The target is the head-tail connector protein of Pediococcus pentosaceus: MTNYKLDDAKKEELVEMLRDSLRLPGDIDAKLLNMYVLSSVQYVLNSINDEQTFDAVVASDLFNFVVVDYATLLYSNRGGVNVPITDNIKSALLQLNSYGY

The starting binder is a nanobody, numbered sequentially along its chain: QVQLVESGGGSVQAGGSLRLSCAASGSNFSIIFMGWYRQAPGKQRELVAAITDSGVTLYADFVKGRFTISRDNAKNTVYLQMNSLKPEDTAVYYCKALVQLSEVGGGLRNYWGQGTQVTVSS

Here is the predicted structure of the unmutated complex.
């Protein structure tokens, strides 16, 4: 379990991207979307091999895509645990692990 | 949980070949991807090659078609065929697996092998 501290501006950016992905009206489910974004960030960072690369990973566009894609999957499958991920997410996780080497 | 067992390292002359194997064993997991990293003395660990459970591959640029990663899905085993070896390939090669634990609250977890030495002499 990682303890990486995501800055609030980055979290809000990801929440807005998730909201856009889901086509939700402005303030609908705000607390829930925040929870899914934070859970998804933790999920993705748990896949990363070396914590010293976290800043580079978090800054990347690929990180944004995979976090939002996973959070979209969680939102659509509310109540699920260990929701199966797609091949696209798996490939993105693999690619993220090449950063910072 | 999950254990990785590596084999196939050793010494070889430049131009030679080696085949590395890594088997994942344990219970209550599914493989997201497996692959190989290497670390030479004084250098950072770097990706060599990796493969997802569906067969999507990624190779480092320095591989240049010399190495091929493959997977036996039934055995949760990956192989790295290393051809045309150069002295610069001398390193400890580590198997890595990213797995999804199937237990409640399990999530993604990285597992590493203990490493196997590859030495390429000129």
């Amino acid at each position: 379990m990682t303890n990486y501290k995501l800055d609030d501006a980055k979290k809000e950016e990801l929440v807005e991207m998730l909201r856009d992905s889901l086509r939700l009206p402005g303030d609908i489910d705000a607390k829930l979307l925040n929870m899914y974004v934070l859970s998804s960030v933790q999920y993705v960072l748990n896949s990363i091999n070396d914590e010293q690369t976290f800043d580079a990973v978090v800054a990347s566009d690929l990180f944004n895509f995979v976090v939002v894609d996973y959070a979209t999957l969680l939102y659509s499958n509310r109540g699920g645990v260990n929701v199966p991920i797609t091949d696209n997410i798996k490939s993105a996780l693999l690619q993220l692990n090449s950063y910072g080497y | 949980q999950v254990q990785l067992v590596e084999s196939g390292g050793g010494s070889v002359q430049a131009g030679g070949s080696l085949r590395l194997s890594c088997a994942a064993s344990g219970s209550n997991f599914s493989i997201i991807f497996m692959g190989w990293y290497r670390q030479a003395p004084g250098k950072q660990r770097e990706l060599v090659a990796a493969i997802t459970d569906s067969g999507v591959t990624l190779y480092a640029d320095f591989v240049k078609g010399r190495f091929t990663i493959s997977r036996d899905n039934a055995k949760n085993t990956v192989y790295l065929q290393m051809n045309s070896l150069k002295p610069e390939d001398t390193a400890v090669y580590y198997c890595k697996a990213l797995v999804q634990l199937s237990e409640v609250g399990g999530g993604l977890r990285n597992y590493w092998g203990q490493g196997t030495q590859v030495t390429v002499s000129s």

All structures and binding outcomes here are computed predictions, not measurements.

Is N28I predicted to give a stronger binder than the starting design, a weaker one, or no change?

Result: A weaker binder is predicted, so the starting design remains the current lead. Neither side chain at this CDR1 position keeps a steady hold on the target. Binder Gln100 loses its hydrogen bond to target Tyr43, but no direct contact explains the decline.

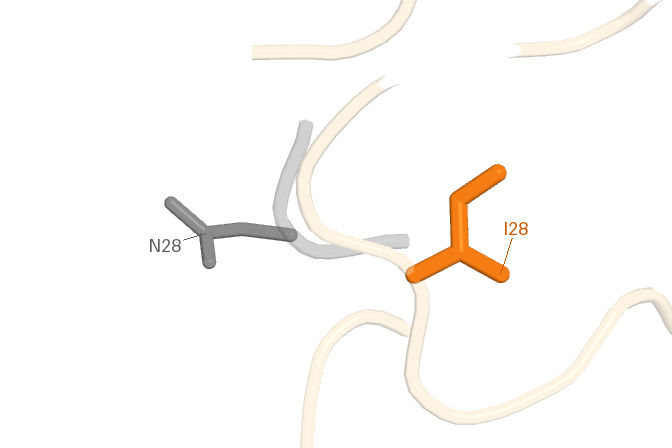
N28I is shown with the old side chain gray and the new one orange; target residues, blue in close-ups, are too distant to appear. Each close-up shows one of several predicted models, with close polar atoms joined by dashes; the text counts only contacts that most of the models share.

Do T52S, L58P and L98E together strengthen predicted binding?

Result: No, predicted binding gets much weaker, and the variant cannot be placed reliably on the target. In the current lead, CDR2 Leu58 rests against target Leu94, and CDR3 Leu98 against target Ser47 and Leu93. Losing these nonpolar contacts is a plausible cause, though no single replacement can be blamed.

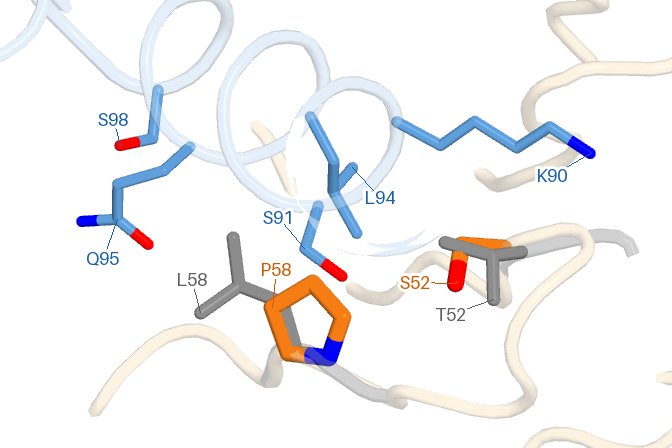
L58P and T52S are laid onto the earlier design's pose, near target Lys90, Ser91 and Leu94.

After F33L and V56M, does predicted binding go down?

Result: Yes, it is predicted to fall sharply, with no dependable bound arrangement. In the current lead, CDR1 Phe33 covers target Leu93, Leu94 and Asn97, while CDR2 Val56 grazes target Ser91 and Leu94. The flat ring may be missed, or methionine may be too long.

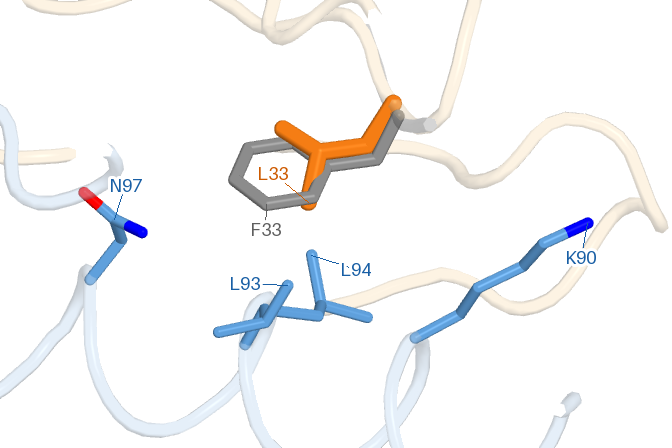
F33L is shown with target Lys90, Leu93, Leu94 and Asn97.

Only variants that improve predicted binding are kept. Does I32E qualify?

Result: It doesn't; predicted binding drops steeply, and no convincing complex emerges. CDR1 Ile32 lies against target Ile85 and Lys90. Glutamate could in principle pair with the lysine, but this spot appears to need a nonpolar surface.

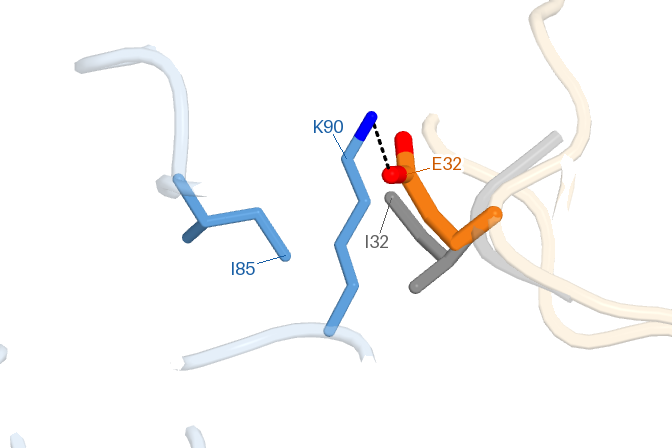
I32E is shown with target Ile85 and Lys90.

After S54G, is the binder expected to attach better than before?

Result: No, it is expected to attach about as before, and the current lead stands. CDR2 Ser54 only brushes target Asp87, and glycine makes no lasting contact, so little seems to be lost.

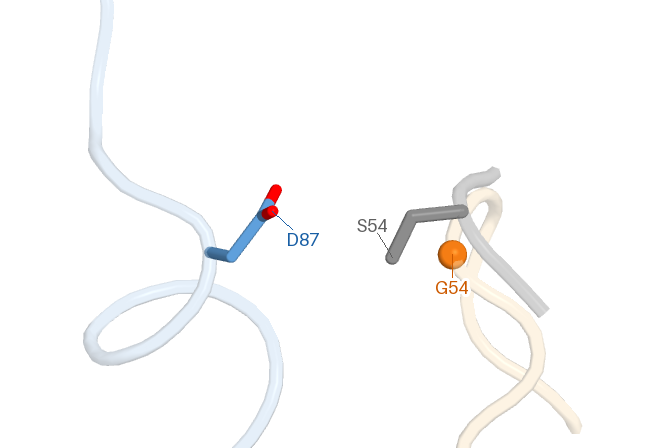
S54G is shown with target Asp87.

Is predicted binding preserved in the S102F variant?

Result: It is predicted to be preserved and improved, making this variant the current lead. CDR3 Ser102 hardly reaches target Asn82, whereas phenylalanine lies against both Asn82 and Pro84. Binder Gln100 also trades its hydrogen bond with target Tyr43 for bonds to the backbone of target Val83 and Ile85. The broad ring probably helps seat the loop.

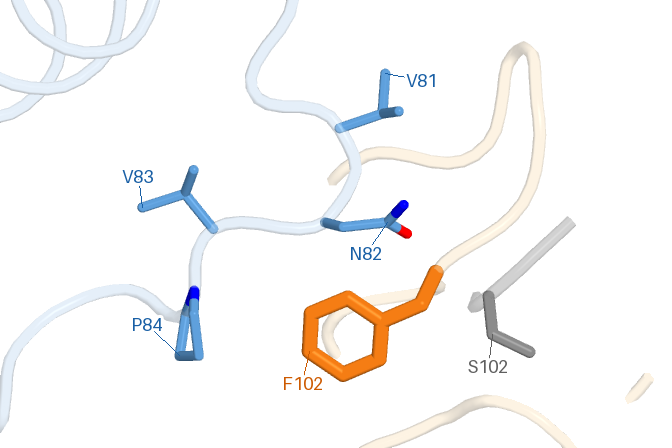
S102F is shown with target Val81, Asn82, Val83 and Pro84.

In which predicted bin does F33H with V56T belong: stronger binder, weaker binder, or no change?

Result: A stronger binder is predicted, and both replacements join the current lead. Binder His33 keeps a ring against target Leu93 and Leu94 but leaves Asn97, while binder Thr56 just skims target Ser91. In the framework, Tyr37 gains a hydrogen bond to target Asn49 and Arg45 a salt bridge to target Asp50. The gain may reflect a small resettling caused by either replacement.

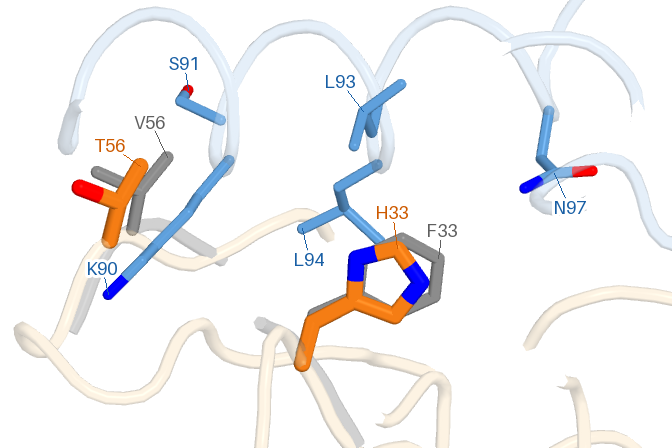
F33H and V56T are shown with target Ser91, Leu93, Leu94 and Asn97.

Does S54G, made on this current lead, strengthen predicted binding?

Result: Yes, predicted binding strengthens, and the replacement is kept. Like serine, binder Gly54 only grazes target Asp87, but its neighbors Thr52 and Thr56 now hydrogen-bond to that aspartate. Glycine's flexibility may let the loop present both hydroxyls. The earlier Val56 has no hydroxyl, which could explain why the same replacement is neutral there.

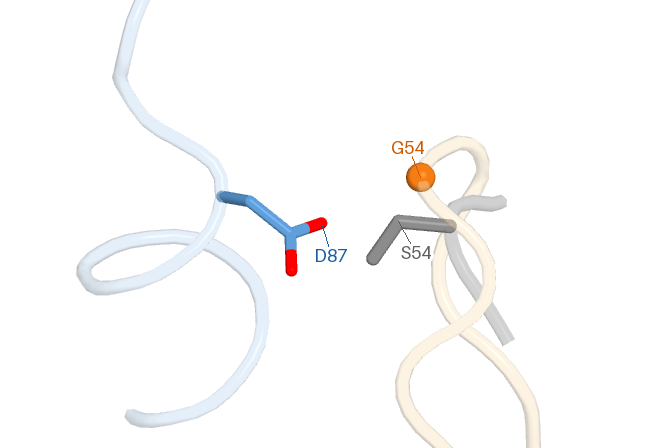
S54G is shown beside target Asp87.

After G54Y, F102R and L108S, does predicted binding go down?

Result: Yes, a large drop is predicted. Binder Tyr54 and Ser108 gain hydrogen bonds to the backbone of target Asp87 and Tyr43, respectively. However, binder Arg102 scarcely meets target Asn82, and binder Thr52 loses its contacts with target Asp87 and Lys90. The new bonds apparently do not repay these losses.

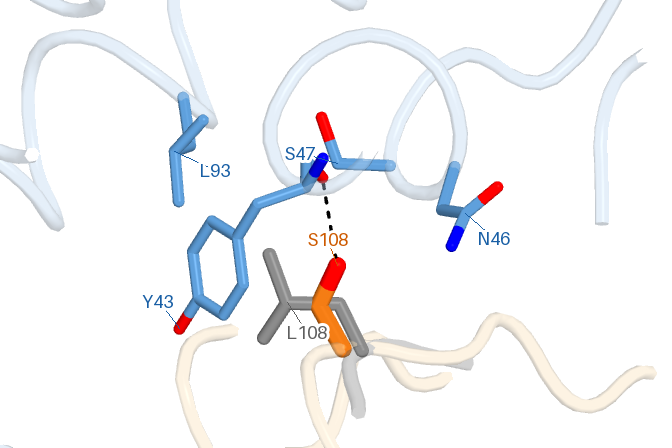
L108S is shown with target Tyr43, Asn46, Ser47 and Leu93.

Does the variant with D53N, Q100L and F102M qualify as a predicted improvement?

Result: It doesn't; predicted binding falls heavily, and the binder's placement becomes uncertain. In the current lead, CDR2 Asp53 forms a salt bridge with target Lys90, and CDR3 Gln100 hydrogen-bonds to target Tyr43 and Asn82. Leucine's side chain cannot make those bonds, but the lost charge and the missing Phe102 ring may also matter.

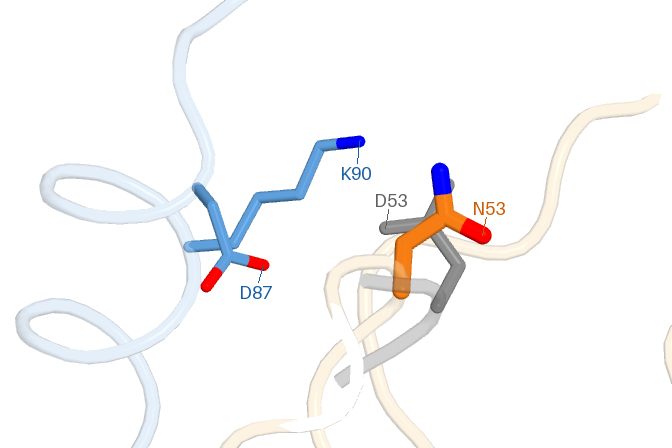
D53N is laid onto the earlier design's pose, near target Asp87 and Lys90.

With L98P and L108D, is the binder expected to attach better?

Result: No, it is expected to attach far less well, and it sits differently. Binder Pro98 retains target Ser47 but loses Leu93, and binder Asp108 gives up the leucine's contact with target Tyr43. Proline may distort CDR3, and a short, charged side chain is probably a poor partner for the aromatic ring.

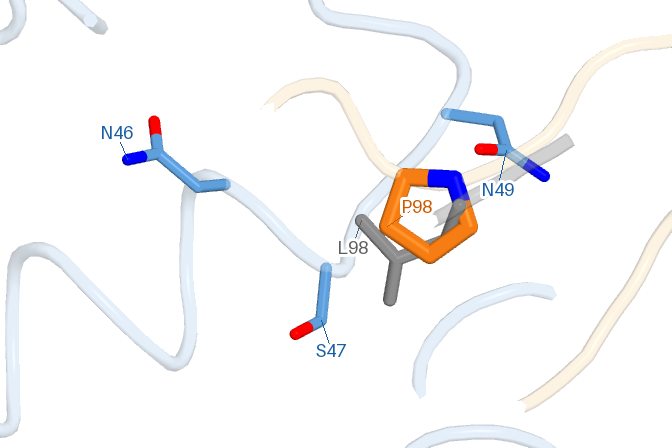
L98P is shown with the old binder laid onto the new pose, near target Asn46, Ser47 and Asn49.

Is predicted binding preserved with D53E and L108K?

Result: No, it is predicted to be greatly reduced, with no trustworthy bound model. Binder Glu53 keeps a negative charge but on a longer side chain, while Lys108 brings charge where leucine meets target Tyr43. Either could upset the fit.

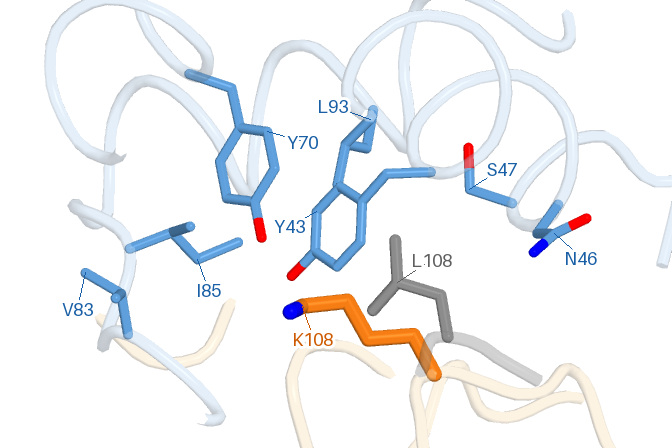
L108K is laid onto the earlier design's pose, near target Tyr43, Ser47, Ile85 and Leu93.

Is A50L with F102Q predicted to give a stronger binder, a weaker one, or no change?

Result: A much weaker binder is predicted. CDR2 Leu50 meets target Leu94 as alanine does, and binder Gln102 swaps ring packing on target Asn82 for a backbone hydrogen bond. Binder Thr52 loses target Asp87 and Lys90, perhaps because the bulkier leucine displaces CDR2.

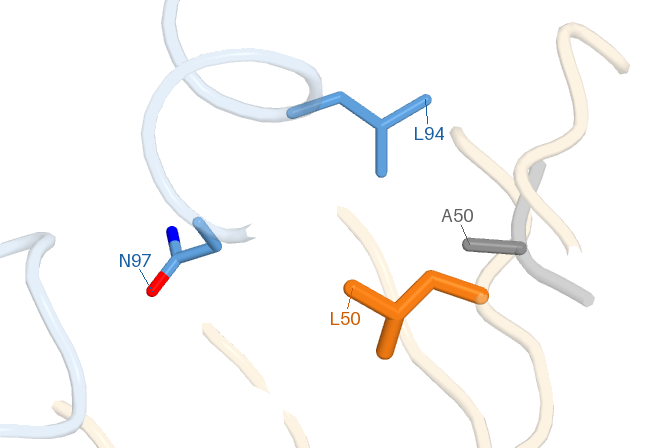
A50L is shown with target Leu94 and Asn97.

Do L58D, K96H and F102I strengthen predicted binding?

Result: No, predicted binding gets far weaker. Binder Asp58 sets a charge against nonpolar target Leu94, a likely mismatch. CDR3 His96 touches target Asn49 without the lysine's hydrogen bond, and Ile102 hardly reaches target Asn82. Binder Thr52 again loses target Asp87 and Lys90.

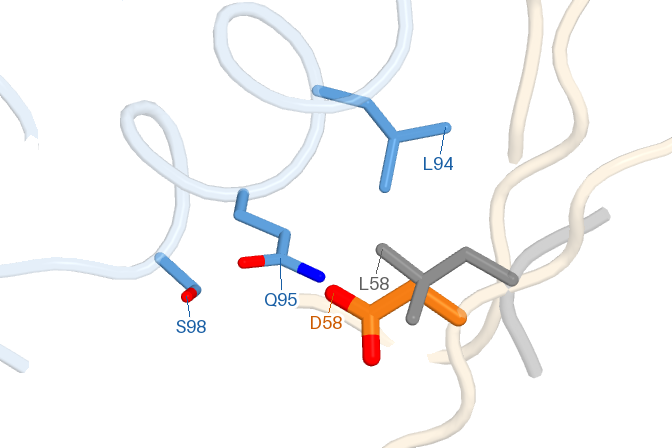
L58D is shown with target Leu94, Gln95 and Ser98.

After G54P, does predicted binding go down?

Result: Yes, it is predicted to drop steeply. Binder Pro54 presses against target Asp87 more than glycine does, yet binder Thr52 loses target Asp87 and Lys90, and binder Arg45 loses its salt bridge. Proline's rigid backbone probably prevents the loop shape that glycine allows.

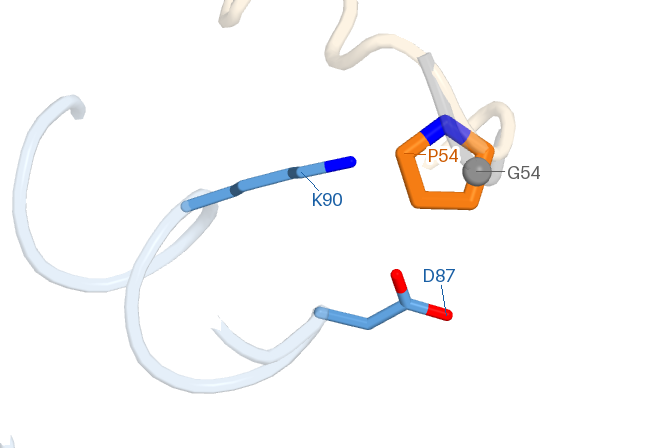
G54P is shown with target Asp87 and Lys90.

Does the variant with D53S, G105P and G107L qualify as a predicted improvement?

Result: It qualifies; predicted binding goes up, and all three replacements are kept. Binder Ser53 exchanges the salt bridge with target Lys90 for a hydrogen bond, possibly relieving repulsion from target Asp87, which gains a backbone hydrogen bond with binder Gly54. CDR3 Pro105 and Leu107 lightly touch target Val81 and Asn46, respectively, and may share the credit. The gain comes despite losing the binder's Arg45 salt bridge and Phe102 packing.

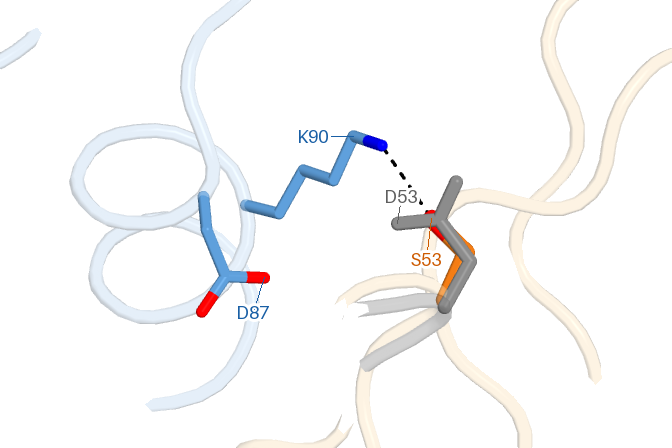
D53S is shown with target Asp87 and Lys90.

The best design overall, predicted to bind far better than the start, carries F33H, D53S, S54G, V56T, S102F, G105P and G107L: QVQLVESGGGSVQAGGSLRLSCAASGSNFSIIHMGWYRQAPGKQRELVAAITSGGTTLYADFVKGRFTISRDNAKNTVYLQMNSLKPEDTAVYYCKALVQLFEVPGLLRNYWGQGTQVTVSS

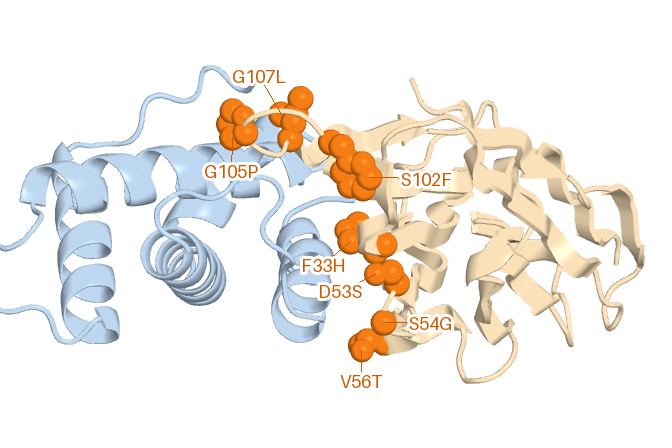
The final complex is shown with the target pale blue, the binder pale orange, and side chains that differ from the start as orange spheres.

The predictions favor a nonpolar core: binder Ile32 against target Ile85 and Lys90, small Ala50 and Leu58 against target Leu94, Leu98 against target Ser47 and Leu93, and Leu108 against target Tyr43. Rings appear to suit binder positions 33 and 102, although the Phe102 packing does not persist.

Around target Asp87 and Lys90, they favor small, uncharged CDR2 residues that can hydrogen-bond: Thr52, Ser53, Gly54 and Thr56. Further polar anchors link binder Tyr37 and Lys96 to target Asn49, and binder Gln100 to target Tyr43.

They disfavor isoleucine at binder position 28, glutamate at 32 and proline at 54. Charges at 58, 98 or 108, proline at 58 or 98, and extra bulk at 50 or 54 also look risky, though that evidence comes only from combined replacements.